A proline at the start of a short helix marks this site on GreA, a bacterial transcription elongation factor. Around it lie strands and loops bearing isoleucines, tyrosines, serines, a lysine and an arginine. The binder is a helical miniprotein of 68 residues that meets this surface mainly through its first two helices and the loop between them.

Target sequence: MRTTNRISKQIPQAKDPSMTKEKYASLEKKLARLEASRPAAAAEVSRLAELGDFSENVEYQLAKRKLRGINNTILFVENELRQAQIISPKKNATIVALGHTVSVETQGTQKTYTILGSSETNPTKGIISQHSPIGSALLGKKIGEHITITIAGRDVTYTVLSIS

Starting binder: QLQPIIEFIAFYPSQISEKLAALLLAFENGGDAEAFFDAFMDDNDDDEQARRAGYELWRLYREYLASQ

The predicted pose of the binder on its target:
């Protein structure tokens, strides 16, 4: 007895559709750039194909590869935009939620993490995924709570200091 | 000394962070670290985020070794 709550029996399950408005806008700009560049890439493939075999062995193959890359990236970005769910966290929250910036103490040091969707993970900027060991352990926690995660056989403990 | 690498791994979604943790453990257990990295990249041929994360982990680990 099987019921389908969604149409999508084959949609990849691992994708995290959550993203900021800024990420969504950047993807829209990327899509526009790809769409604008596609006609020239397609014309170059057609031009080289019409020249026949005279100048084509490398140039034609590179042109085809470039066009295929553009087409594949357009499809990927369109699907991301279609599935996107915009993050809109509450201000002044007392419980850690998606989109919050959390200050923690670990090993005597204070660190700050922003919990976003998996597509925006950026270690340099302190942006962690909601599905990461740190992010998932912090979600739902209050100021003062302790969490422990294990990475590569090592335990790391964090204490929540503040939420913004 | 490895703490920054552990934190880097912990940033990623669990399915990726688990793979990265296994790769780090393989590096630490010795043997041919480049071969472990190459196998990781082959295993993740269709996952662009995992591939980028794996490449960065490899870079960070080489820097860690150079600093020893």
């Amino acid at each position: 007895m099987r019921t389908t709550n969604r149409i999508s029996k084959q949609i990849p399950q691992a994708k995290d559709p959550s993203m900021t408005k800024e990420k969504y806008a950047s993807l829209e700009k990327k899509l526009a750039r790809l769409e604008a560049s596609r006609p020239a890439a397609a014309a170059e493939v057609s031009r080289l194909a019409e020249l026949g075999d005279f100048s084509e062995n490398v140039e034609y193959q590179l042109a085809k590869r470039k066009l295929r890359g553009i087409n594949n990236t357009i499809l990927f970005v369109e699907n991301e935009l279609r599935q996107a769910q915009i993050i809109s966290p509450k201000k002044n929250a007392t419980i850690v939620a998606l989109g919050h910036t959390v200050s923690v103490e670990t090993q005597g040091t204070q660190k700050t993490y922003t919990i976003l969707g998996s597509s925006e993970t950026n270690p340099t900027k302190g942006i962690i995924s909601q599905h990461s060991p740190i992010g998932s352990a912090l979600l739902g926690k209050k100021i003062g709570e302790h969490i422990t995660i294990t990475i590569a056989g090592r335990d790391v403990t964090y204490t929540v200091l503040s939420i913004s | 000394q490895l703490q920054p690498i552990i934190e880097f791994i912990a940033f990623y979604p669990s399915q990726i962070s688990e793979k990265l943790a296994a790769l780090l453990l393989a590096f630490e257990n010795g043997g041919d670290a480049e071969a472990f990295f190459d196998a990781f990249m082959d295993d993740n041929d269709d996952d662009e985020q995992a591939r980028r994360a794996g490449y960065e982990l490899w870079r960070l680990y080489r820097e860690y070794l150079a600093s020893q």

All structures here are computed, and every effect on binding is predicted rather than measured. Each variant is made from the reference, the best design so far, and its substitutions are carried forward only where stated. Residues numbered above 100 belong to the target; the others are the binder's unless labelled otherwise.

## Variant 1: S14->Y

S14, at the start of helix 2, hydrogen-bonds to the backbone of target H131. On this prediction, S14->Y would make binding stronger, and it enters the reference. The tyrosine keeps the backbone-to-backbone bond, lies against H131, S132 and P133, and hydrogen-bonds to S136. Its ring probably helps by covering surface that serine cannot reach.

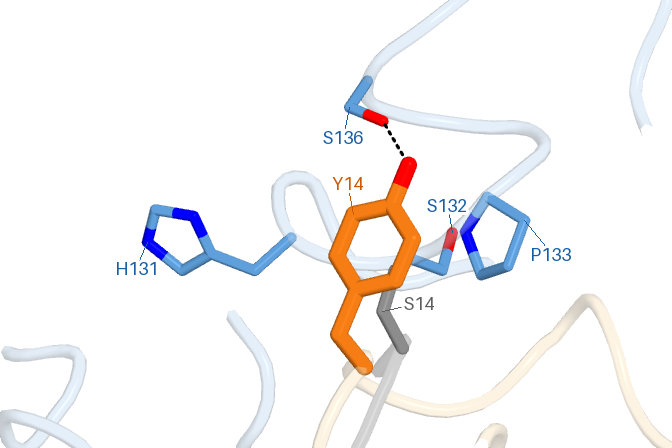
S14->Y, with the old side chain gray, the new one orange, and target H131, S132, P133 and S136 blue. Throughout, dashed lines are the polar contacts of just the one model drawn; some don't hold up in repeat predictions, and the text doesn't count them.

## Variant 2: Q3->Y/E28->Y

Q3 in helix 1 hydrogen-bonds to Q107, and E28 in helix 2 forms a salt bridge with R154. Q3->Y/E28->Y likely leaves complex formation about unchanged. Y3 bonds to T106 and touches Q107 and V156, while Y28 only grazes R154. Either a gain offsets a loss, or neither substitution matters much.

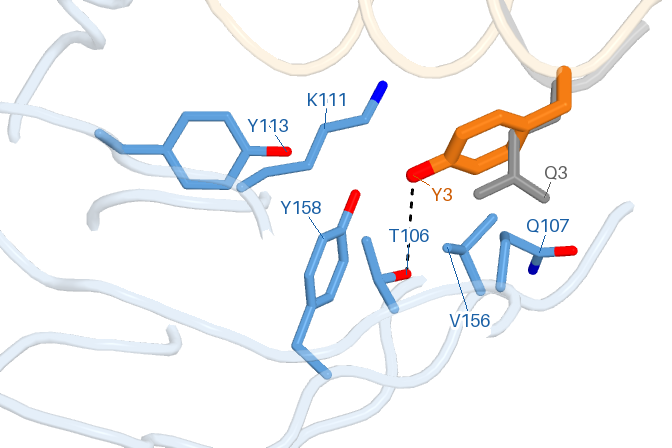
Q3->Y beside target T106, Q107 and V156.

## Variant 3: E7->W

E7 in helix 1 pairs its charge with target K111. The E7->W variant is predicted to be a far worse binder than the reference. Tryptophan rests against T106 and K111, but the salt bridge is gone and A10 loses contact with I151. Bulk appears to be a poor replacement for a carboxylate beside this lysine.

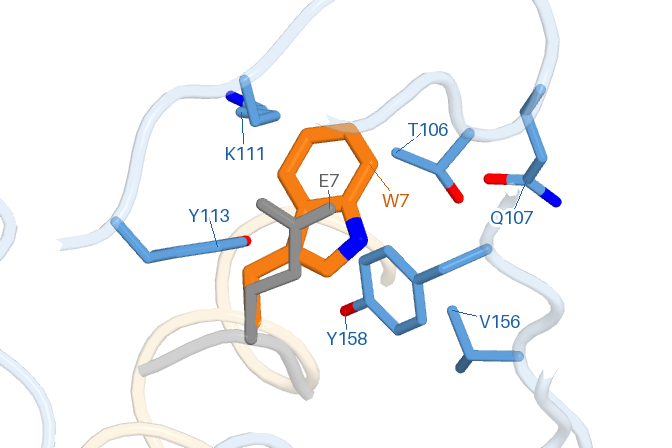
E7->W with target T106, K111 and Y158.

## Variant 4: L25->W

L25 in helix 2 touches A152 in a target loop. In the model, L25->W would weaken binding. The tryptophan finds no lasting contact, although A10 now touches P133. An indole may be too large to settle against this small alanine.

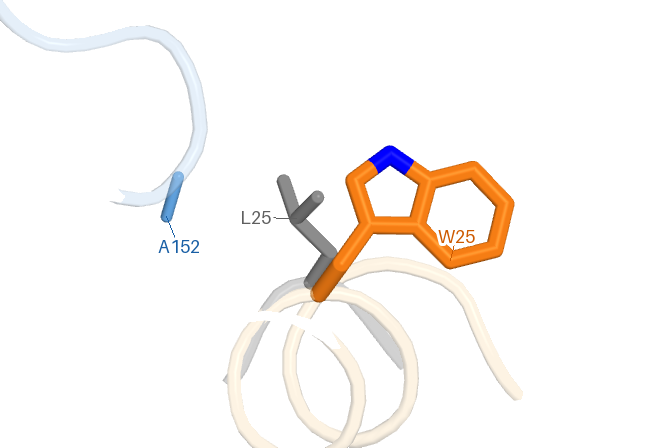
L25->W near target A152.

## Variant 5: L25->V

The same leucine, next to A152, now becomes smaller. L25->V likely has little effect on complex formation. Valine preserves the contact that tryptophan loses, suggesting that a modest aliphatic group is enough here.

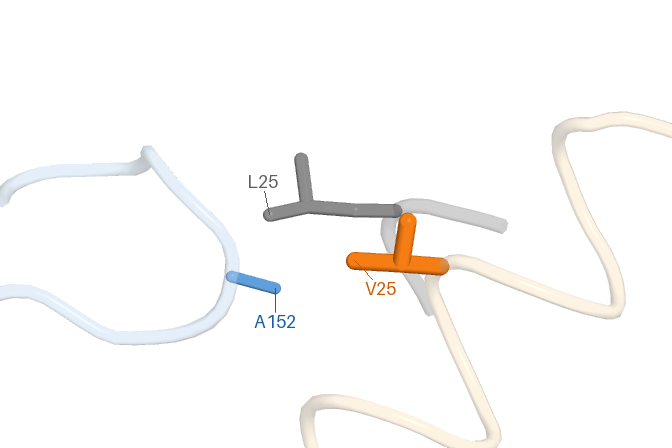
L25->V near target A152.

## Variant 6: Y14->A/D46->W

Y14 covers H131, S132 and P133 and bonds to S136, whereas loop residue D46 has no stable target partner. The Y14->A/D46->W variant is modelled as a worse binder than the reference. A14 retains only the backbone bond to H131, and W46 stays unengaged. Losing the ring is the likelier cause, though the two substitutions are not separated.

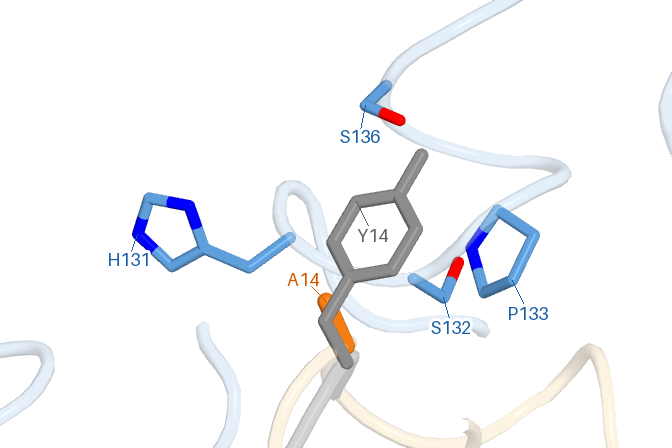
Y14->A beside target H131, S132, P133 and S136.

## Variant 7: I6->F

I6 in helix 1 lies against I151 and R154. The prediction is that I6->F would make binding weaker. Phenylalanine touches the same residues, so the contacts alone do not explain the loss. A rigid ring may fit this surface less well than an aliphatic chain.

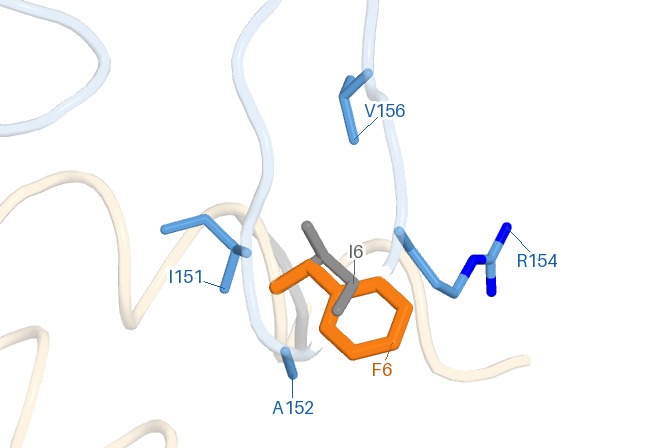
I6->F with target I151, A152, R154 and V156.

## Variant 8: D45->E

D45 sits in a binder loop without any persistent target contact. D45->E likely leaves complex formation unaffected. Glutamate finds no partner either, as might be expected when the same charge is merely extended by a methylene group.

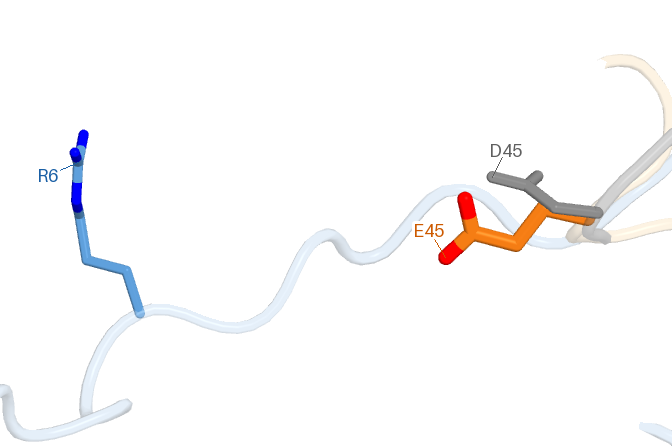
D45->E shown with the target's R6.

## Variant 9: E28->P/D43->L

E28 makes the salt bridge to R154, while D43 in helix 3 has no regular contact with the target. The E28->P/D43->L variant is expected to bind less well than the reference. Neither new residue engages the target. Elsewhere, L2 meets R154, A10 gains contact with P133 and a backbone bond to I134, and F11 leaves G126. Since variant 2 tolerates losing the salt bridge, proline's disturbance of helix 2 is a plausible cause, although L43 may contribute.

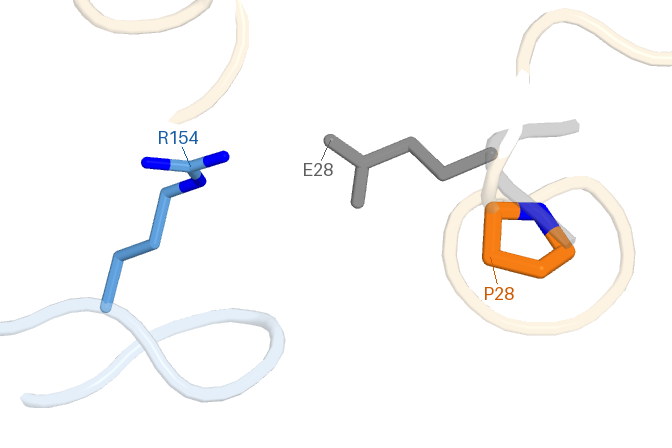
E28->P near target R154.

## Variant 10: Q15->G

Q15, early in helix 2, has no settled contact with the target. On this prediction, Q15->G would make binding essentially no different. Glycine adds no contact, and neighbouring Y14 loses its hydrogen bond to S136. This suggests that the tyrosine's ring matters more than that bond.

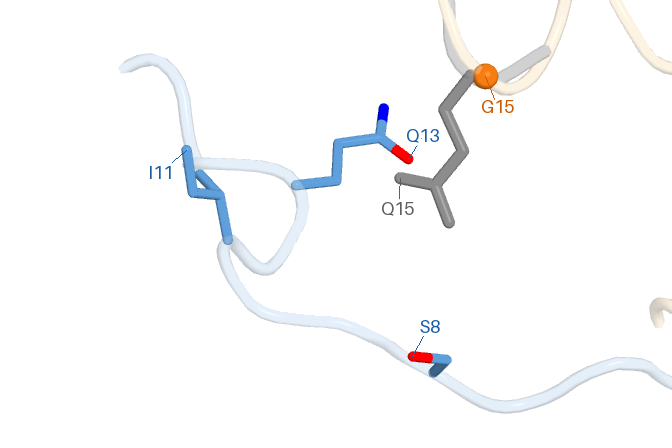
Q15->G shown with the target's S8, I11 and Q13.

## Variant 11: I9->L

I9 in helix 1 rests on I151. I9->L likely neither favors nor disfavors complex formation. Leucine keeps that contact, while A10 gains P133 and I6 loses I151. The two isomers seem to supply comparable nonpolar surface, with small adjustments around them.

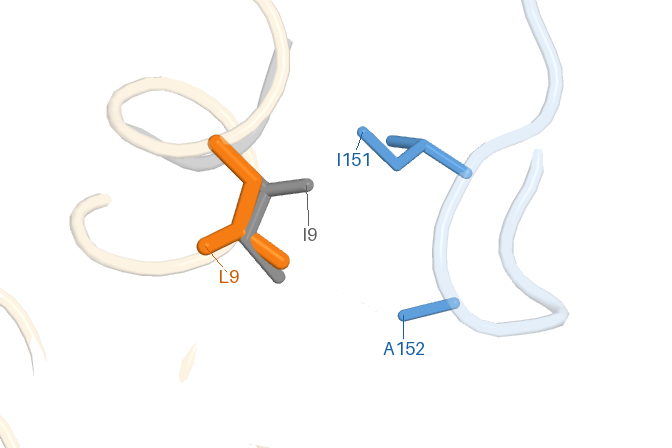
I9->L beside target I151 and A152.

## Variant 12: A10->E/D42->I

A10, near the end of helix 1, sits against I134 and I151 and bonds through its backbone to S132; D42 in helix 3 has no stable partner on the target. The A10->E/D42->I variant is predicted to be a far worse binder than the reference. No reliable bound arrangement emerges, so new contacts cannot be read. Forcing a larger, charged group against two isoleucines is the probable difficulty, but I42 cannot be excluded.

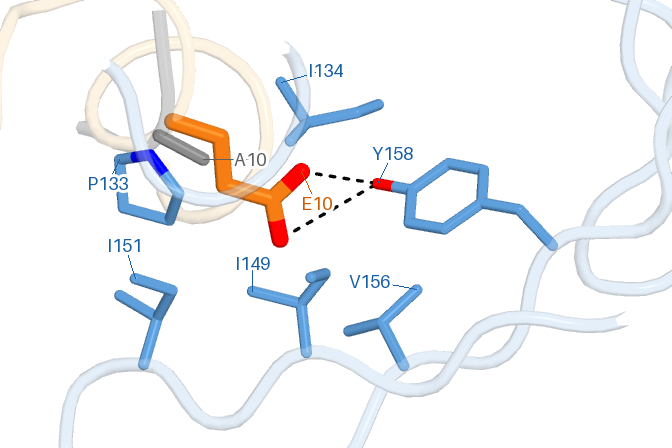
A10->E with target P133, I134, I149 and I151.

## Variant 13: L2->E/E7->H

In helix 1, L2 just brushes R154 and E7 pairs with K111. As computed, L2->E/E7->H would make binding much weaker. E2 holds no contact, and H7 touches K111 and bonds to Y158 without replacing the salt bridge. The backbone bonds from A10 to S132 and from F11 to S129 also disappear, as does the contact of Y12 with T121. Loss of the charge pair would fit variant 3, though E2 may share responsibility.

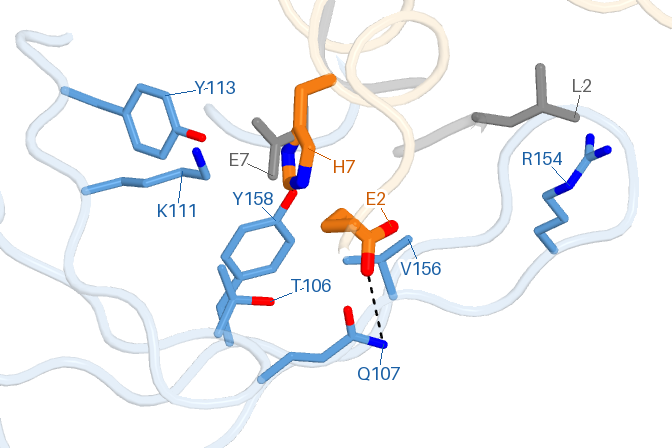
L2->E/E7->H with target K111, R154 and Y158.

## Variant 14: F11->L/P13->L

F11 ends helix 1 among Y113, P123, G126 and I128, with a backbone bond to S129. P13, in the following loop, touches S118 and S129. F11->L/P13->L likely disfavors complex formation strongly. The binder can no longer be placed with confidence. Removing the aromatic ring, loosening the proline turn, or both could account for this.

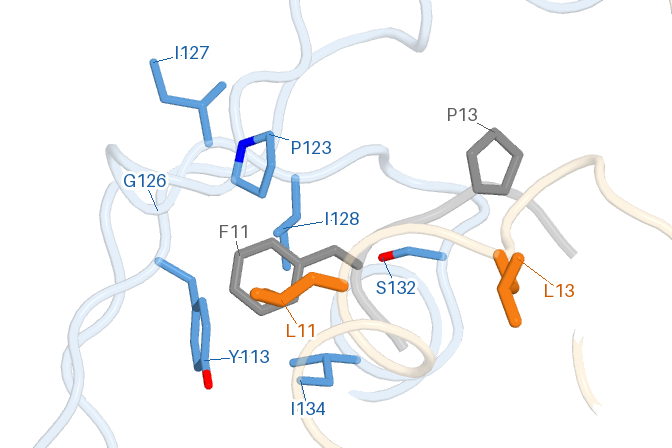
F11->L/P13->L with target Y113, P123, G126 and I128.

## Variant 15: A10->Y

A10, whose methyl group meets I134 and I151, now changes alone. The A10->Y variant is modelled as a much poorer binder than the reference. As with glutamate at this position, the complex has no dependable geometry. The helix probably approaches the target too closely to admit a large side chain.

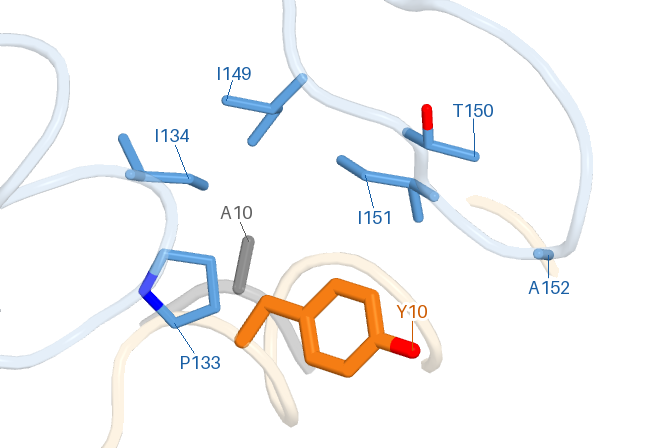
A10->Y with target P133, I134, I149 and I151.

## Variant 16: A10->G

Here A10 gives up the methyl group that touches I134 and I151. On this prediction, A10->G would make binding far stronger, and it joins Y14 in the reference. G10 keeps the bond to S132 and adds a backbone-to-backbone hydrogen bond with I134. Along helix 1, L2 meets R154, Q3 bonds to T106 and E7 bonds to Y158, while F11 leaves G126.

Backbone amides in the first turn of a helix, where I134 lies, lack partners within that helix. Glycine plausibly lets the binder come close enough to satisfy one and to seat helix 1 better overall. The bond alone is unlikely to explain everything, since it also appears in variant 9.

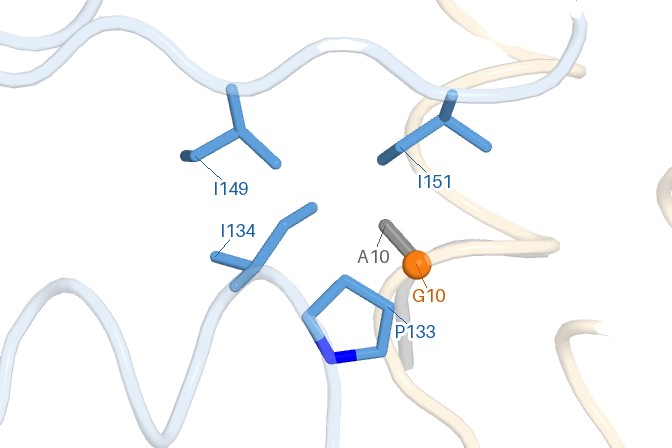
A10->G with target P133, I134, I149 and I151.

## Variant 17: E7->H/Q49->F

E7 now engages both K111 and Y158, and Q49 in helix 4 bonds to the backbone of S118. E7->H/Q49->F likely disfavors complex formation. H7 keeps the bond to Y158 but loses the salt bridge, and F49 trades its hydrogen bond for contact with T121. L2, Q3 and I6 also lose R154, T106 and V156, respectively. The missing charge is again a reasonable suspect, although its effect is not isolated.

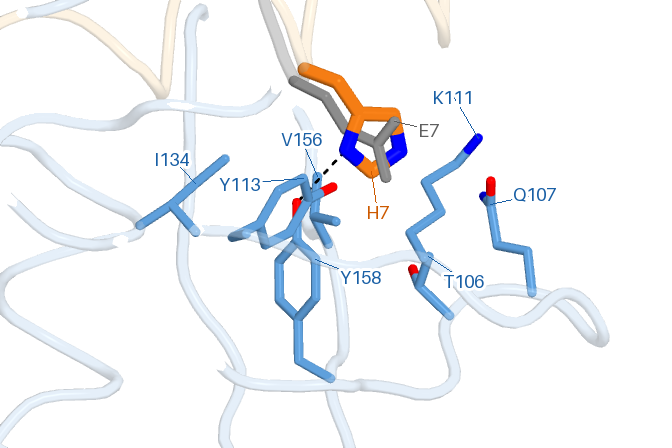
E7->H beside target K111, Y113, I134 and Y158.

## Variant 18: I6->L/A21->T

I6 lies against I151, R154 and V156, and A21 in helix 2 touches A152. The I6->L/A21->T variant is predicted to be a better binder than the reference, and both substitutions are kept. The new residues have the same partners as the old, while Q3 gains contact with V156. A subtly improved fit is possible, but the contacts offer little explanation and neither substitution can take the credit alone.

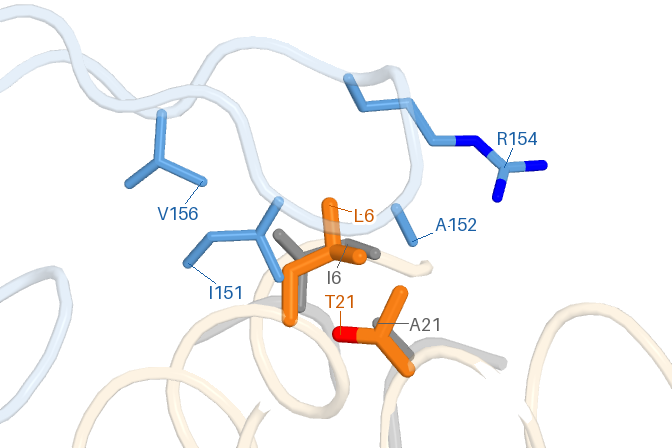
I6->L/A21->T with target I151, A152, R154 and V156.

## Variant 19: Y14->E

Y14 still spans H131, S132 and P133 and bonds to S136. In the model, Y14->E would make binding far weaker. Glutamate keeps only the backbone bond to H131. Taken with serine and alanine at this position, it points to the value of the ring, and a charge without a partner may add a further cost.

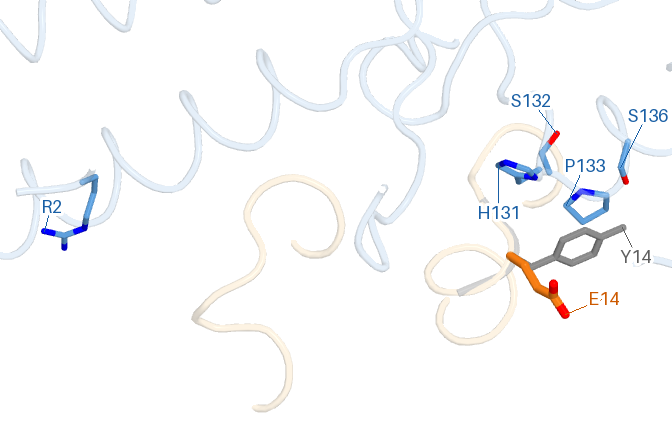
Y14->E beside target H131, S132, P133 and S136.

## The final design and the site's preferences

The best design is variant 18, which carries I6->L/A10->G/S14->Y/A21->T. It is predicted to bind far better than the starting binder, with a confidently modelled interface.

Final binder: QLQPILEFIGFYPYQISEKLTALLLAFENGGDAEAFFDAFMDDNDDDEQARRAGYELWRLYREYLASQ

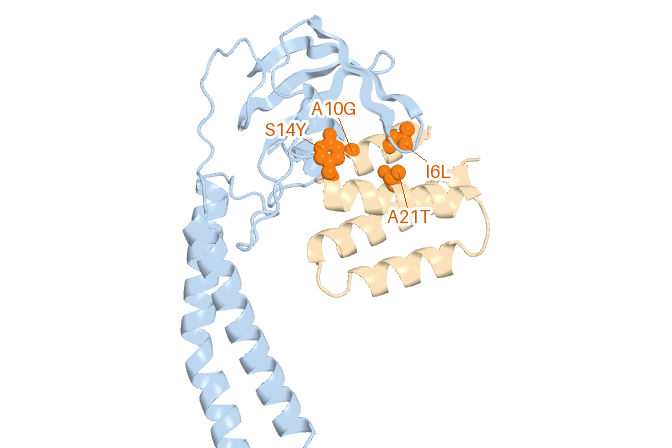
The final complex, with the target pale blue, the binder pale orange, and side chains that differ from the start as orange spheres.

The predictions favor close backbone contact with the target's stretch from S129 to I134, made by binder positions 10, 11 and 14. Glycine suits position 10 best among the residues tried, tyrosine at 14 covers H131 through P133, and glutamate at 7 pairs with K111. F11 and P13 are best retained together, since their separate roles are untested.

Around I151 and A152, the models favor moderate side chains: leucine at 6 together with threonine at 21, isoleucine or leucine at 9, and leucine or valine at 25. Positions 15 and 45 tolerate the changes tried, as do 3 and 28 when both become tyrosine. The predictions argue against bulky aromatics at 6 and 25, and possibly proline at 28. Above all, they disfavor enlarging position 10, giving up the acid at 7, or removing the ring at 14.